Target, a bacterial secretion system C-terminal sorting domain-containing protein: MADAKDNNVFNNFELYQNYPNPFNPTTTVRFFMKEEGNVKLEVYNMLGEKLLDLLDERMSEGNHEVLVDAGNLASGVYIYRLNVNNTFAIAKTMTLLK

Starting antibody Fv, with heavy chain (HC) and light chain (LC) each numbered sequentially: VH: EVQLVQSGAEVKKPGESLRISCKGSGYTFTDDYISWVRQMPGKGLEWMGRIDPEDSLTNYSPSFQGHVTLSADKSISTAYLQWSSLKASDTAIYYCARINDHPLQYFDSWGQGTLVTVSS VL: DIQMTQSPSSLSASVGDRVTITCRASQSIGIFLNWYQQKPGKAPKLLIYAASRLQSGVPSRFSGRLSGTDFTLTISSLQPEDFATYYCQQAYTSLVTFGQGTKVEIK

Backbone model:
């Protein structure tokens, strides 16, 4: 079942790599919604602690952008996670270089 | 000390129902997800799905969707894996494992496993 | 689904050997890969999370590294208690998948 592309949840959502990366202290996170859904976009440190709640709302289909301001965070690697409908999630890392 | 204690081994016939359990202790049960992992004889690990004991929200692996049911009773810190009709191919060891709600998704505590044998 | 392909499927080694096990992801998954050790008749045990971070209580002879979609687990000097089966597990999406395992046997 590993390479199946039929109607799995992650074909409905796409999380893009932030740009710029590395960044200082702001970056943009983009994602795509094939259909409307409840979205959480969160930032964590490498210990798994949640540091920022960037989105917690219902989002329409289409492309979305979020500006991330990490001015109060130390240089390092961070994780941003897209969670859709409290069920399905995908994450990427971003690098803050102050 | 975090512990996950599973119910004992089962010997069943095809067509019978079964529910096995995983009781958590040493932590706040509703703070973390419980996943179930199958290991068929001589084979590797297969993730079956997870449940959030706080609200009973489930995610199933596509391979197991519709074949098993996950549930939890948070009042007794227990998660369950259930079959309505067992098949011989369900013979395996089943593990429960704890995972916290964060993006690194590692299983830091495991139950001892429950051997389920399904044969005529 | 993200397929994790481990190599080799088995290997034989002697105490003191340096052992390297590889896990390849079918797509880019960043650091989101964990390693487990399973001894016969026992539950798996977490060794490494986030590709390279050593779990508390795990001996320092274990290390993890990534290059692109290739992840390696290295045991710098194999000990008698390290003969086991090792699994990688992707953590990039909420649909968790494991590699098929690598059995490390005594030579």
């Amino acid at each position: 079942m590993a390479d199946a592309k039929d109607n799995n949840v992650f074909n409905n959502f796409e999380l893009y790599q932030n740009y710029p990366n590395p960044f200082n202290p702001t970056t943009t996170v983009r994602f795509f919604m094939k259909e409307e859904g409840n979205v959480k976009l969160e930032v964590y440190n490498m210990l798994g602690e949640k540091l920022l709640d960037l989105l917690d709302e219902r989002m329409s289909e289409g492309n979305h952008e979020v500006l991330v301001d990490a001015g109060n965070l130390a240089s390092g690697v961070y994780i941003y996670r897209l969670n859709v409908n409290n069920t399905f999630a995908i994450a990427k890392t971003m690098t803050l270089l102050k | 000390e975090v512990q996950l204690v599973q119910s004992g081994a089962e010997v069943k016939k095809p067509g019978e129902s079964l529910r096995i359990s995983c009781k958590g202790s040493g932590y706040t049960f509703t703070d973390d997800y419980i996943s179930w992992v199958r290991q068929m004889p001589g084979k590797g690990l297969e993730w079956m799905g997870r449940i959030d004991p706080e609200d009973s929200l489930t995610n199933y692996s596509p391979s197991f969707q519709g074949h098993v049911t996950l549930s939890a009773d948070k009042s007794i810190s227990t998660a369950y894996l259930q079959w309505s009709s067992l098949k011989a191919s369900d013979t395996a060891i089943y593990y429960c494992a704890r995972i916290n709600d964060h993006p690194l998704q590692y299983f830091d505590s495991w139950g001892q496993g429950t051997l389920v044998t399904v044969s005529s | 689904d993200i397929q994790m392909t481990q190599s080799p499927s088995s290997l034989s080694a002697s105490v003191g050997d340096r052992v390297t096990i590889t896990c390849r992801a079918s797509q880019s998954i960043g650091i989101f890969l964990n390693w487990y050790q399973q001894k016969p008749g026992k539950a798996p045990k977490l060794l490494i999370y986030a590709a390279s971070r050593l779990q508390s209580g795990v001996p320092s002879r274990f290390s993890g590294r990534l290059s692109g979609t290739d992840f390696t687990l290295t045991i710098s000097s194999l000990q008698p208690e390290d003969f086991a089966t090792y699994y990688c597990q992707q953590a990039y999406t909420s649909l968790v998948t494991f590699g098929q395992g690598t059995k490390v046997e005594i030579k």

The site comprised target strand residues Y44, I79, R81, N83 and T87 through T93, together with loop residues M46, L47, G48, N85 and N86. All structures were computed models of the complex, and all binding outcomes were predictions drawn from them, not measurements. The starting Fv served as the first working design.

Design 1 carried LC R53→W and was predicted to bind more weakly. Both the arginine and the tryptophan lay against target M46 from CDR-L2, so the large ring gained no new partner. The contacts did not explain the decline, and the working design was kept.

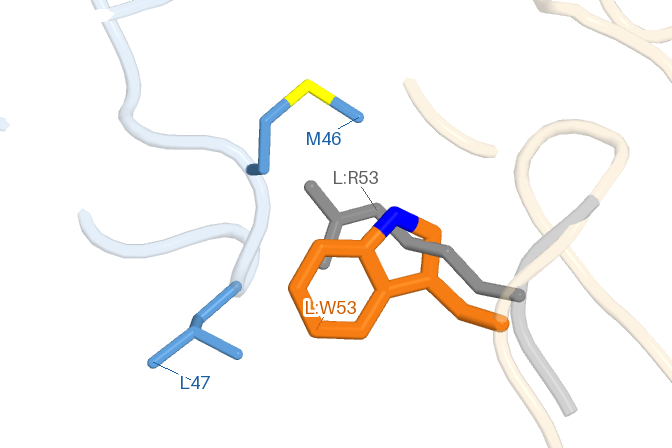
LC R53→W near target M46 and L47, with the old side chain in gray, the new one in orange and target residues in blue. Only one of the repeated predictions is pictured each time, with dashes for its possible hydrogen bonds; the text goes by what most predictions agree on, which may be fewer bonds.

Design 2 combined HC L104→F with LC Y92→Q, and the modelled interface improved. In CDR-H3, the leucine had touched only target I79, whereas the broader phenylalanine also covered M46 and G48, a plausible fit for this nonpolar patch. In CDR-L3, the glutamine kept the tyrosine's packing on target I90 but exchanged a hydrogen bond to K92 for main-chain and side-chain bonds to the A91 backbone. Either mutation could have supplied the gain, and both entered the working design.

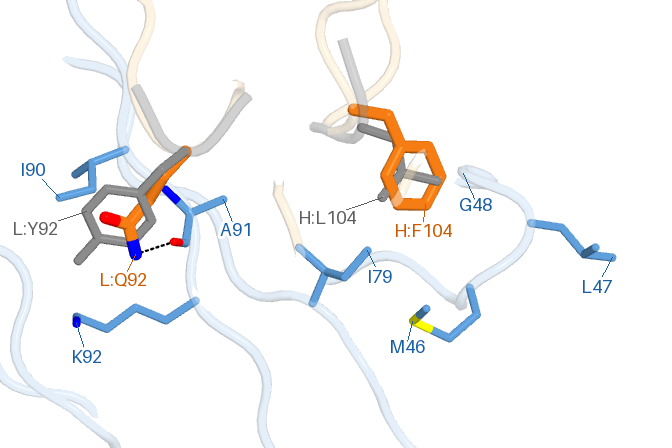
LC Y92→Q and HC L104→F with target M46, G48, I79 and I90 through K92.

Design 3 introduced HC N59→Y, which was expected to enhance affinity. The CDR-H2 asparagine had rested on target T87, and the tyrosine reached both T87 and F88. The added aromatic packing probably outweighed a lost contact between LC L95 and target F10. This became the working design.

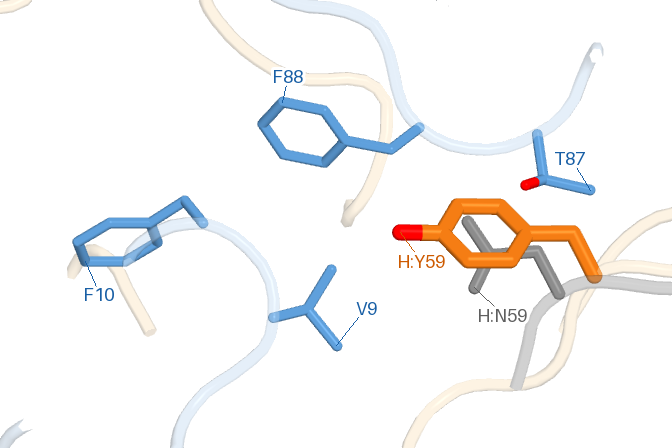
HC N59→Y beside target V9, F10, T87 and F88.

Design 4 paired HC R50→K with LC R53→G and came out far behind in the prediction. HC R50, in CDR-H2, had donated hydrogen bonds to the backbone of target N86 and T87, while lysine made no stable contact. Lysine retains the charge but lacks the branched guanidinium group that can span neighboring carbonyls. The LC glycine also gave up the packing on target M46, so the cost could not be assigned to one mutation. Neither was kept.

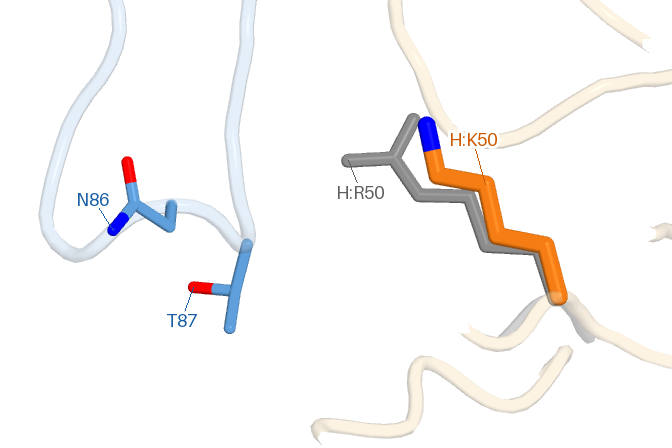
HC R50→K beside target N86 and T87.

With HC L57→I and LC I31→L, design 5 was predicted to bind about as tightly as the working design. In CDR-H2, the isoleucine stayed on target N86 but lost the leucine's contact with T87, while HC Y33 and D52 gained hydrogen bonds to N86. In CDR-L1, leucine packed on target M46 and T93 just as isoleucine had. The new bonds brought no net advantage, and the working design stood.

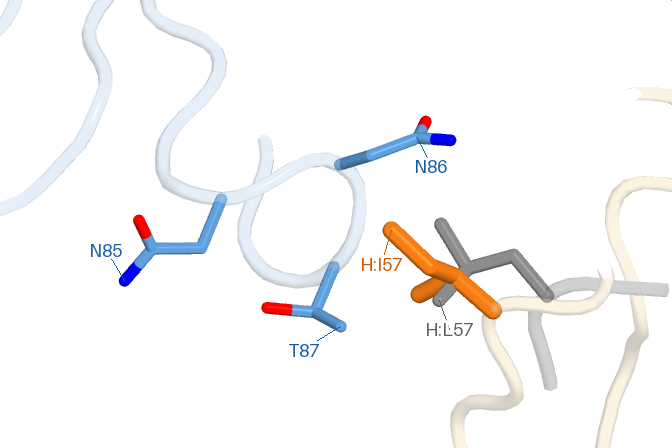
HC L57→I near target N85, N86 and T87.

In design 6, which carried HC D101→W and LC F32→S, the modelled interface deteriorated sharply. HC D101, in CDR-H3, had formed a salt bridge with target R81, and LC F32, in CDR-L1, had packed across target I79, A91, K92 and T93. The mutant could not be placed reliably, so its contacts were unknown. Removing both a charge pair and a broad nonpolar contact was a likely cause, and both mutations were dropped.

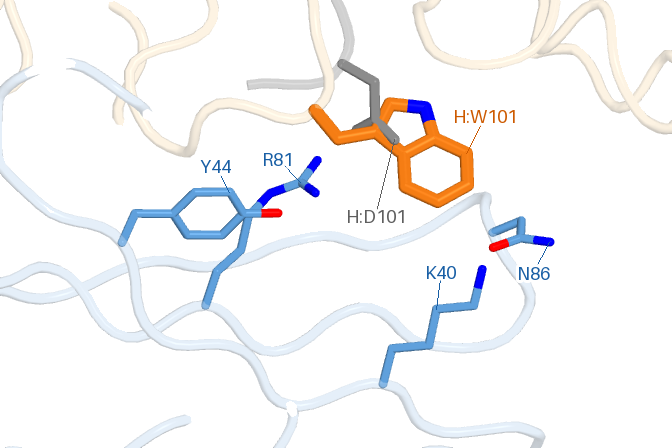
HC D101→W among target K40, Y44, R81 and N86.

Design 7 carried LC F32→L and LC Q92→T, a pair expected to reduce affinity greatly. The leucine no longer reached target K92. The threonine kept the main-chain bond to target A91 but lost the glutamine's side-chain bond and its packing on I90. The binder shifted, gaining some packing elsewhere while losing contacts with target N86 and the T87 backbone. The smaller side chains may have been unable to hold the earlier orientation, and they were not adopted.

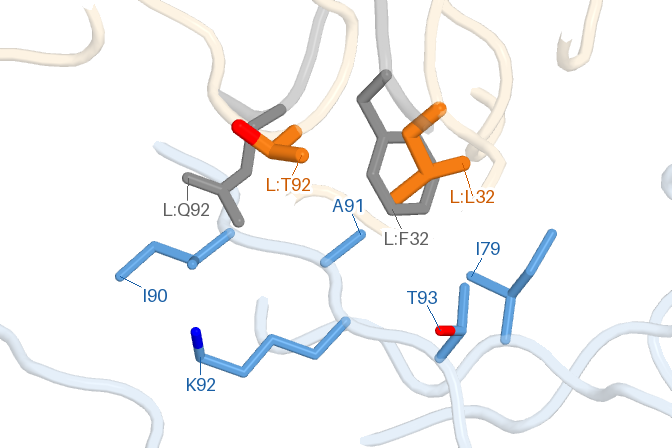
LC F32→L and LC Q92→T against target I79 and I90 through T93.

Design 8, with HC L57→K and LC T93→H, was predicted to bind much more weakly. HC L57 had packed on target N86 and T87, but the flexible, charged lysine settled on neither. In CDR-L3, the histidine retained the threonine's contact with target I90 and traded F88 for F10. The vacated packing at HC 57 was a plausible contributor, although the mutations were not separated. Both were discarded.

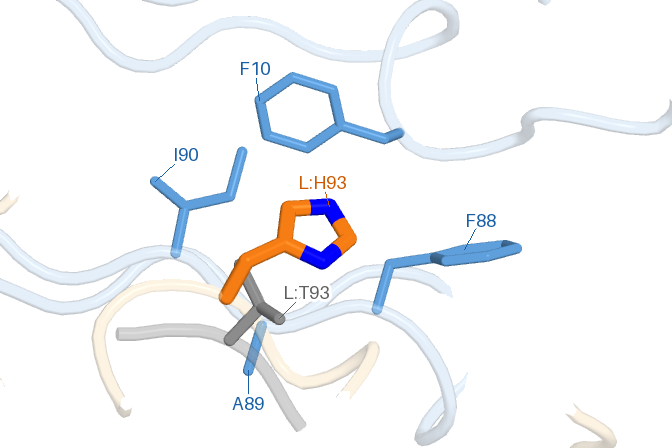
LC T93→H near target F10, F88, A89 and I90.

Design 9 joined LC F32→I to LC S94→Y and fell far behind in the prediction. Of the phenylalanine's partners, isoleucine kept only target A91. LC S94, in CDR-L3, had hydrogen-bonded to the backbone of target T87 and A89, whereas the tyrosine bonded to N83 and lay on N86 and T87. The binder moved, and HC L57 and Y59 lost their contacts with target N86 and T87, respectively. The tyrosine's new contacts apparently did not make up for these losses, and the working design was retained.

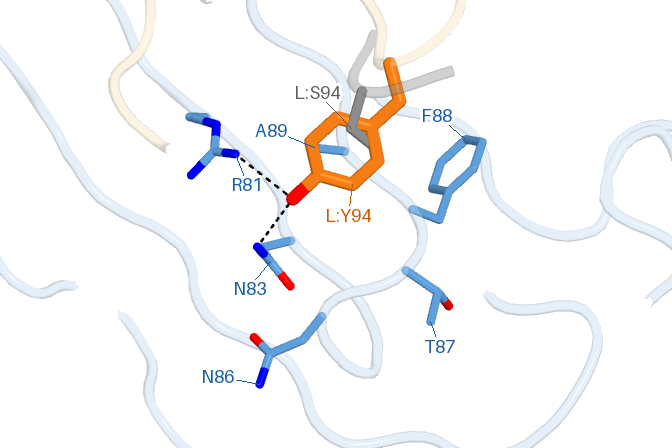
LC S94→Y with target R81, N83 and N86 through A89.

HC T58→Q, in design 10, left the predicted affinity essentially unchanged. Both side chains at this CDR-H2 position only grazed target T87, which probably left the longer amide little to act on. The mutation was not carried forward.

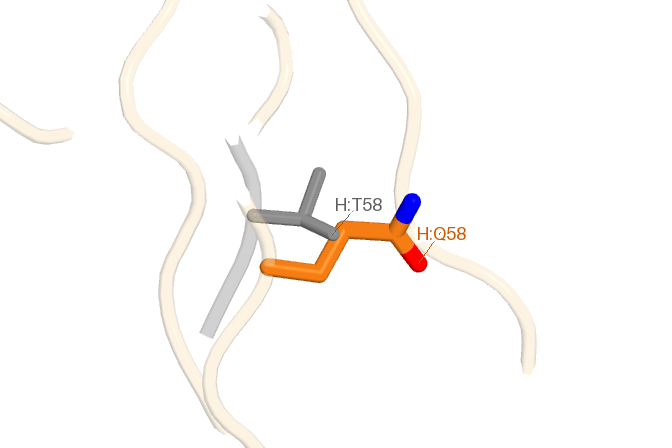
HC T58→Q, with no target residue close enough to be drawn.

Design 11 carried LC S94→R and was expected to reduce affinity severely. No dependable binding arrangement emerged. The serine had sat tightly against the target strand, bonding to the T87 and A89 backbone, and a long, charged side chain probably could not fit there. This agreed with the loss of those bonds with tyrosine in design 9, and the serine was kept.

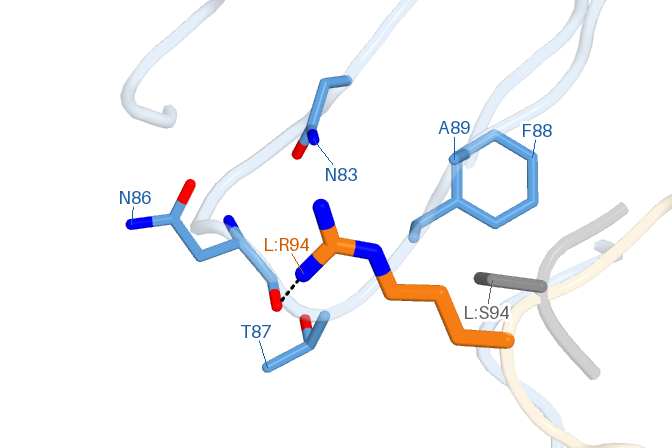
LC S94→R with target N83 and N86 through A89.

When HC R50→D was combined with LC T93→S in design 12, the modelled interface deteriorated. The aspartate, which cannot donate hydrogen bonds as arginine does, lost the links to the target N86 and T87 backbone, although HC Y33 picked up a bond to the N86 backbone. The serine, lacking threonine's methyl group, left target F88 and I90 and touched F10. Either loss could have mattered, and neither mutation was retained.

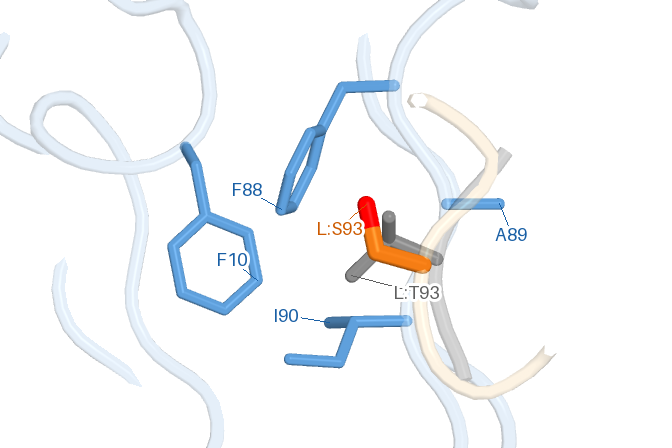
LC T93→S near target F10, F88, A89 and I90.

Design 13 introduced HC D101→N and was predicted to bind more weakly. The salt bridge to target R81 gave way to a marginal contact, and HC R50 lost its bond to the target T87 backbone. Because asparagine is nearly the same size as aspartate, the result pointed to a role for the negative charge. The aspartate stayed.

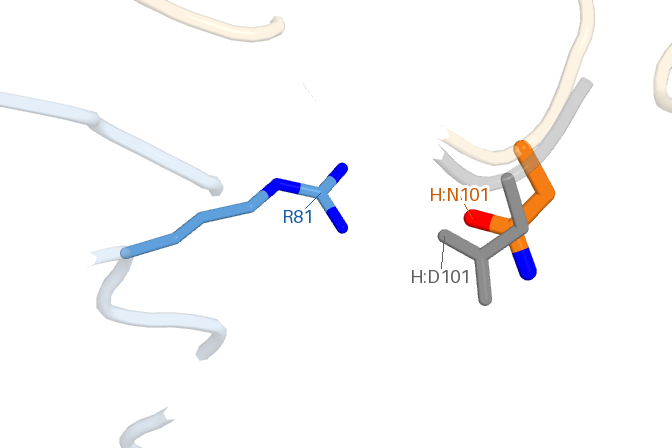
HC D101→N beside target R81.

Design 14 carried HC L57→I and HC H102→G and came out ahead in the prediction. As in design 5, the isoleucine packed on target N86 without T87, and HC Y33 and D52 bonded to N86; here HC R50 lost its bond to the N86 backbone. In CDR-H3, the histidine had only brushed target G48 and R81, whereas the glycine backbone hydrogen-bonded to R81. Glycine's small size and flexibility may have let the loop approach more closely. The neutral result of design 5 suggested a role for the glycine, but it was never tested alone. Both mutations joined the working design.

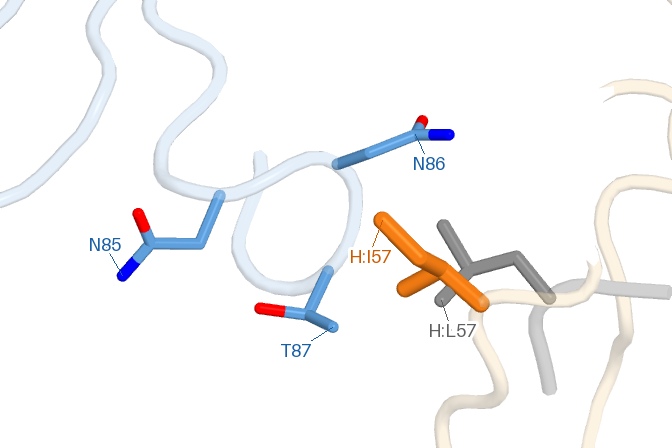
HC L57→I alongside target N85, N86 and T87.

Design 15, with HC Y33→F and HC Y59→F, finished level with the working design in the prediction. In CDR-H1, F33 still packed on target N86 but lost the tyrosine's hydrogen bond, while HC R50 regained its bond to the N86 backbone. HC F59 kept the contact with target T87 and added V9 and F10. The hydroxyls were either dispensable or compensated for, and the tyrosines were retained.

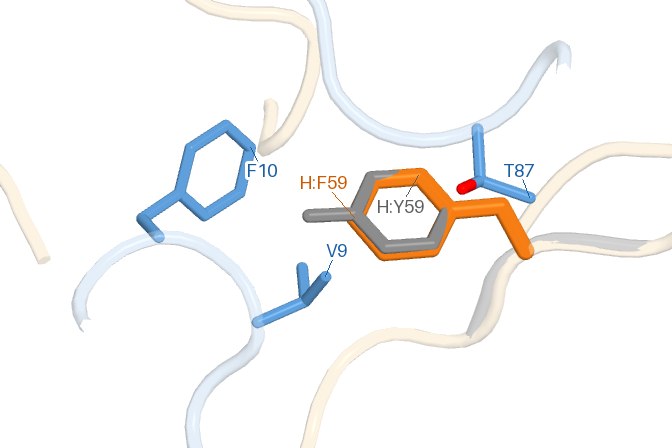
HC Y59→F near target V9, F10 and T87, with the old binder laid onto the new pose.

Design 16 combined HC D101→E with LC F32→L and was predicted to bind far more weakly. The glutamate kept a main-chain bond to target R81 but lost the salt bridge and a main-chain bond to Y44, suggesting that length mattered as well as charge. The leucine touched only target A91, losing I79, K92 and T93. LC Q92 and S94 also lost their packing on target I90 and A89, though LC L95 reached F10. The two effects could not be separated, and neither mutation was kept.

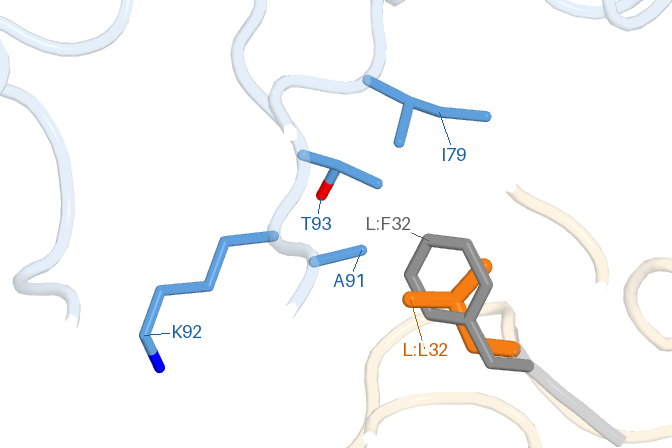
LC F32→L against target I79, A91, K92 and T93.

Design 14 was the best overall. It carried HC L57→I, N59→Y, H102→G and L104→F with LC Y92→Q, had a confidently modelled interface, and was predicted to bind far more tightly than the starting Fv.

Final sequence: VH: EVQLVQSGAEVKKPGESLRISCKGSGYTFTDDYISWVRQMPGKGLEWMGRIDPEDSITYYSPSFQGHVTLSADKSISTAYLQWSSLKASDTAIYYCARINDGPFQYFDSWGQGTLVTVSS VL: DIQMTQSPSSLSASVGDRVTITCRASQSIGIFLNWYQQKPGKAPKLLIYAASRLQSGVPSRFSGRLSGTDFTLTISSLQPEDFATYYCQQAQTSLVTFGQGTKVEIK

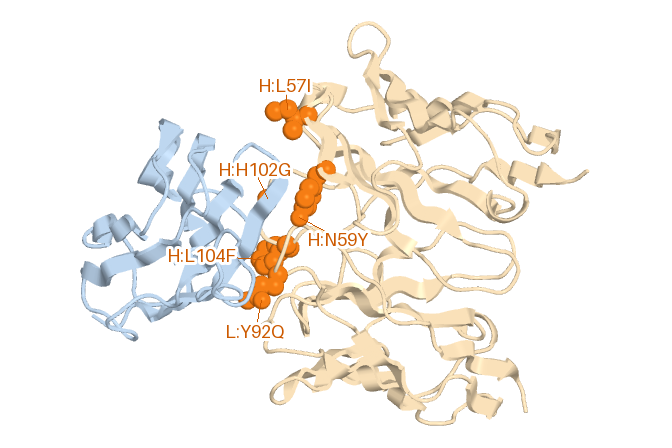
The final complex, with the target in pale blue, the binder in pale orange and side chains that differ from the start as orange spheres.

Overall, the predictions favored nonpolar cover over target M46, G48, I79 and A91 through T93, supplied by phenylalanines at HC 104 and LC 32 with HC P103 and LC I31 alongside. Along the target backbone from T87 to A91, they favored hydrogen bonds from arginine at HC 50, a small serine at LC 94 and glutamine at LC 92, with LC T93 packing on I90. Target R81 was best served by aspartate at HC 101 next to glycine at HC 102. Target N86 and T87 suited leucine or isoleucine at HC 57 and an aromatic ring at HC 59.

The predictions disfavored bulk at LC 94, loss of the charge at HC 101 and tryptophan at LC 53. Every design that shrank LC F32 or replaced HC R50, LC T93 or LC Q92 also came out behind, as did those with lysine at HC 57 or glutamate at HC 101, although each of these changes was seen only alongside another mutation.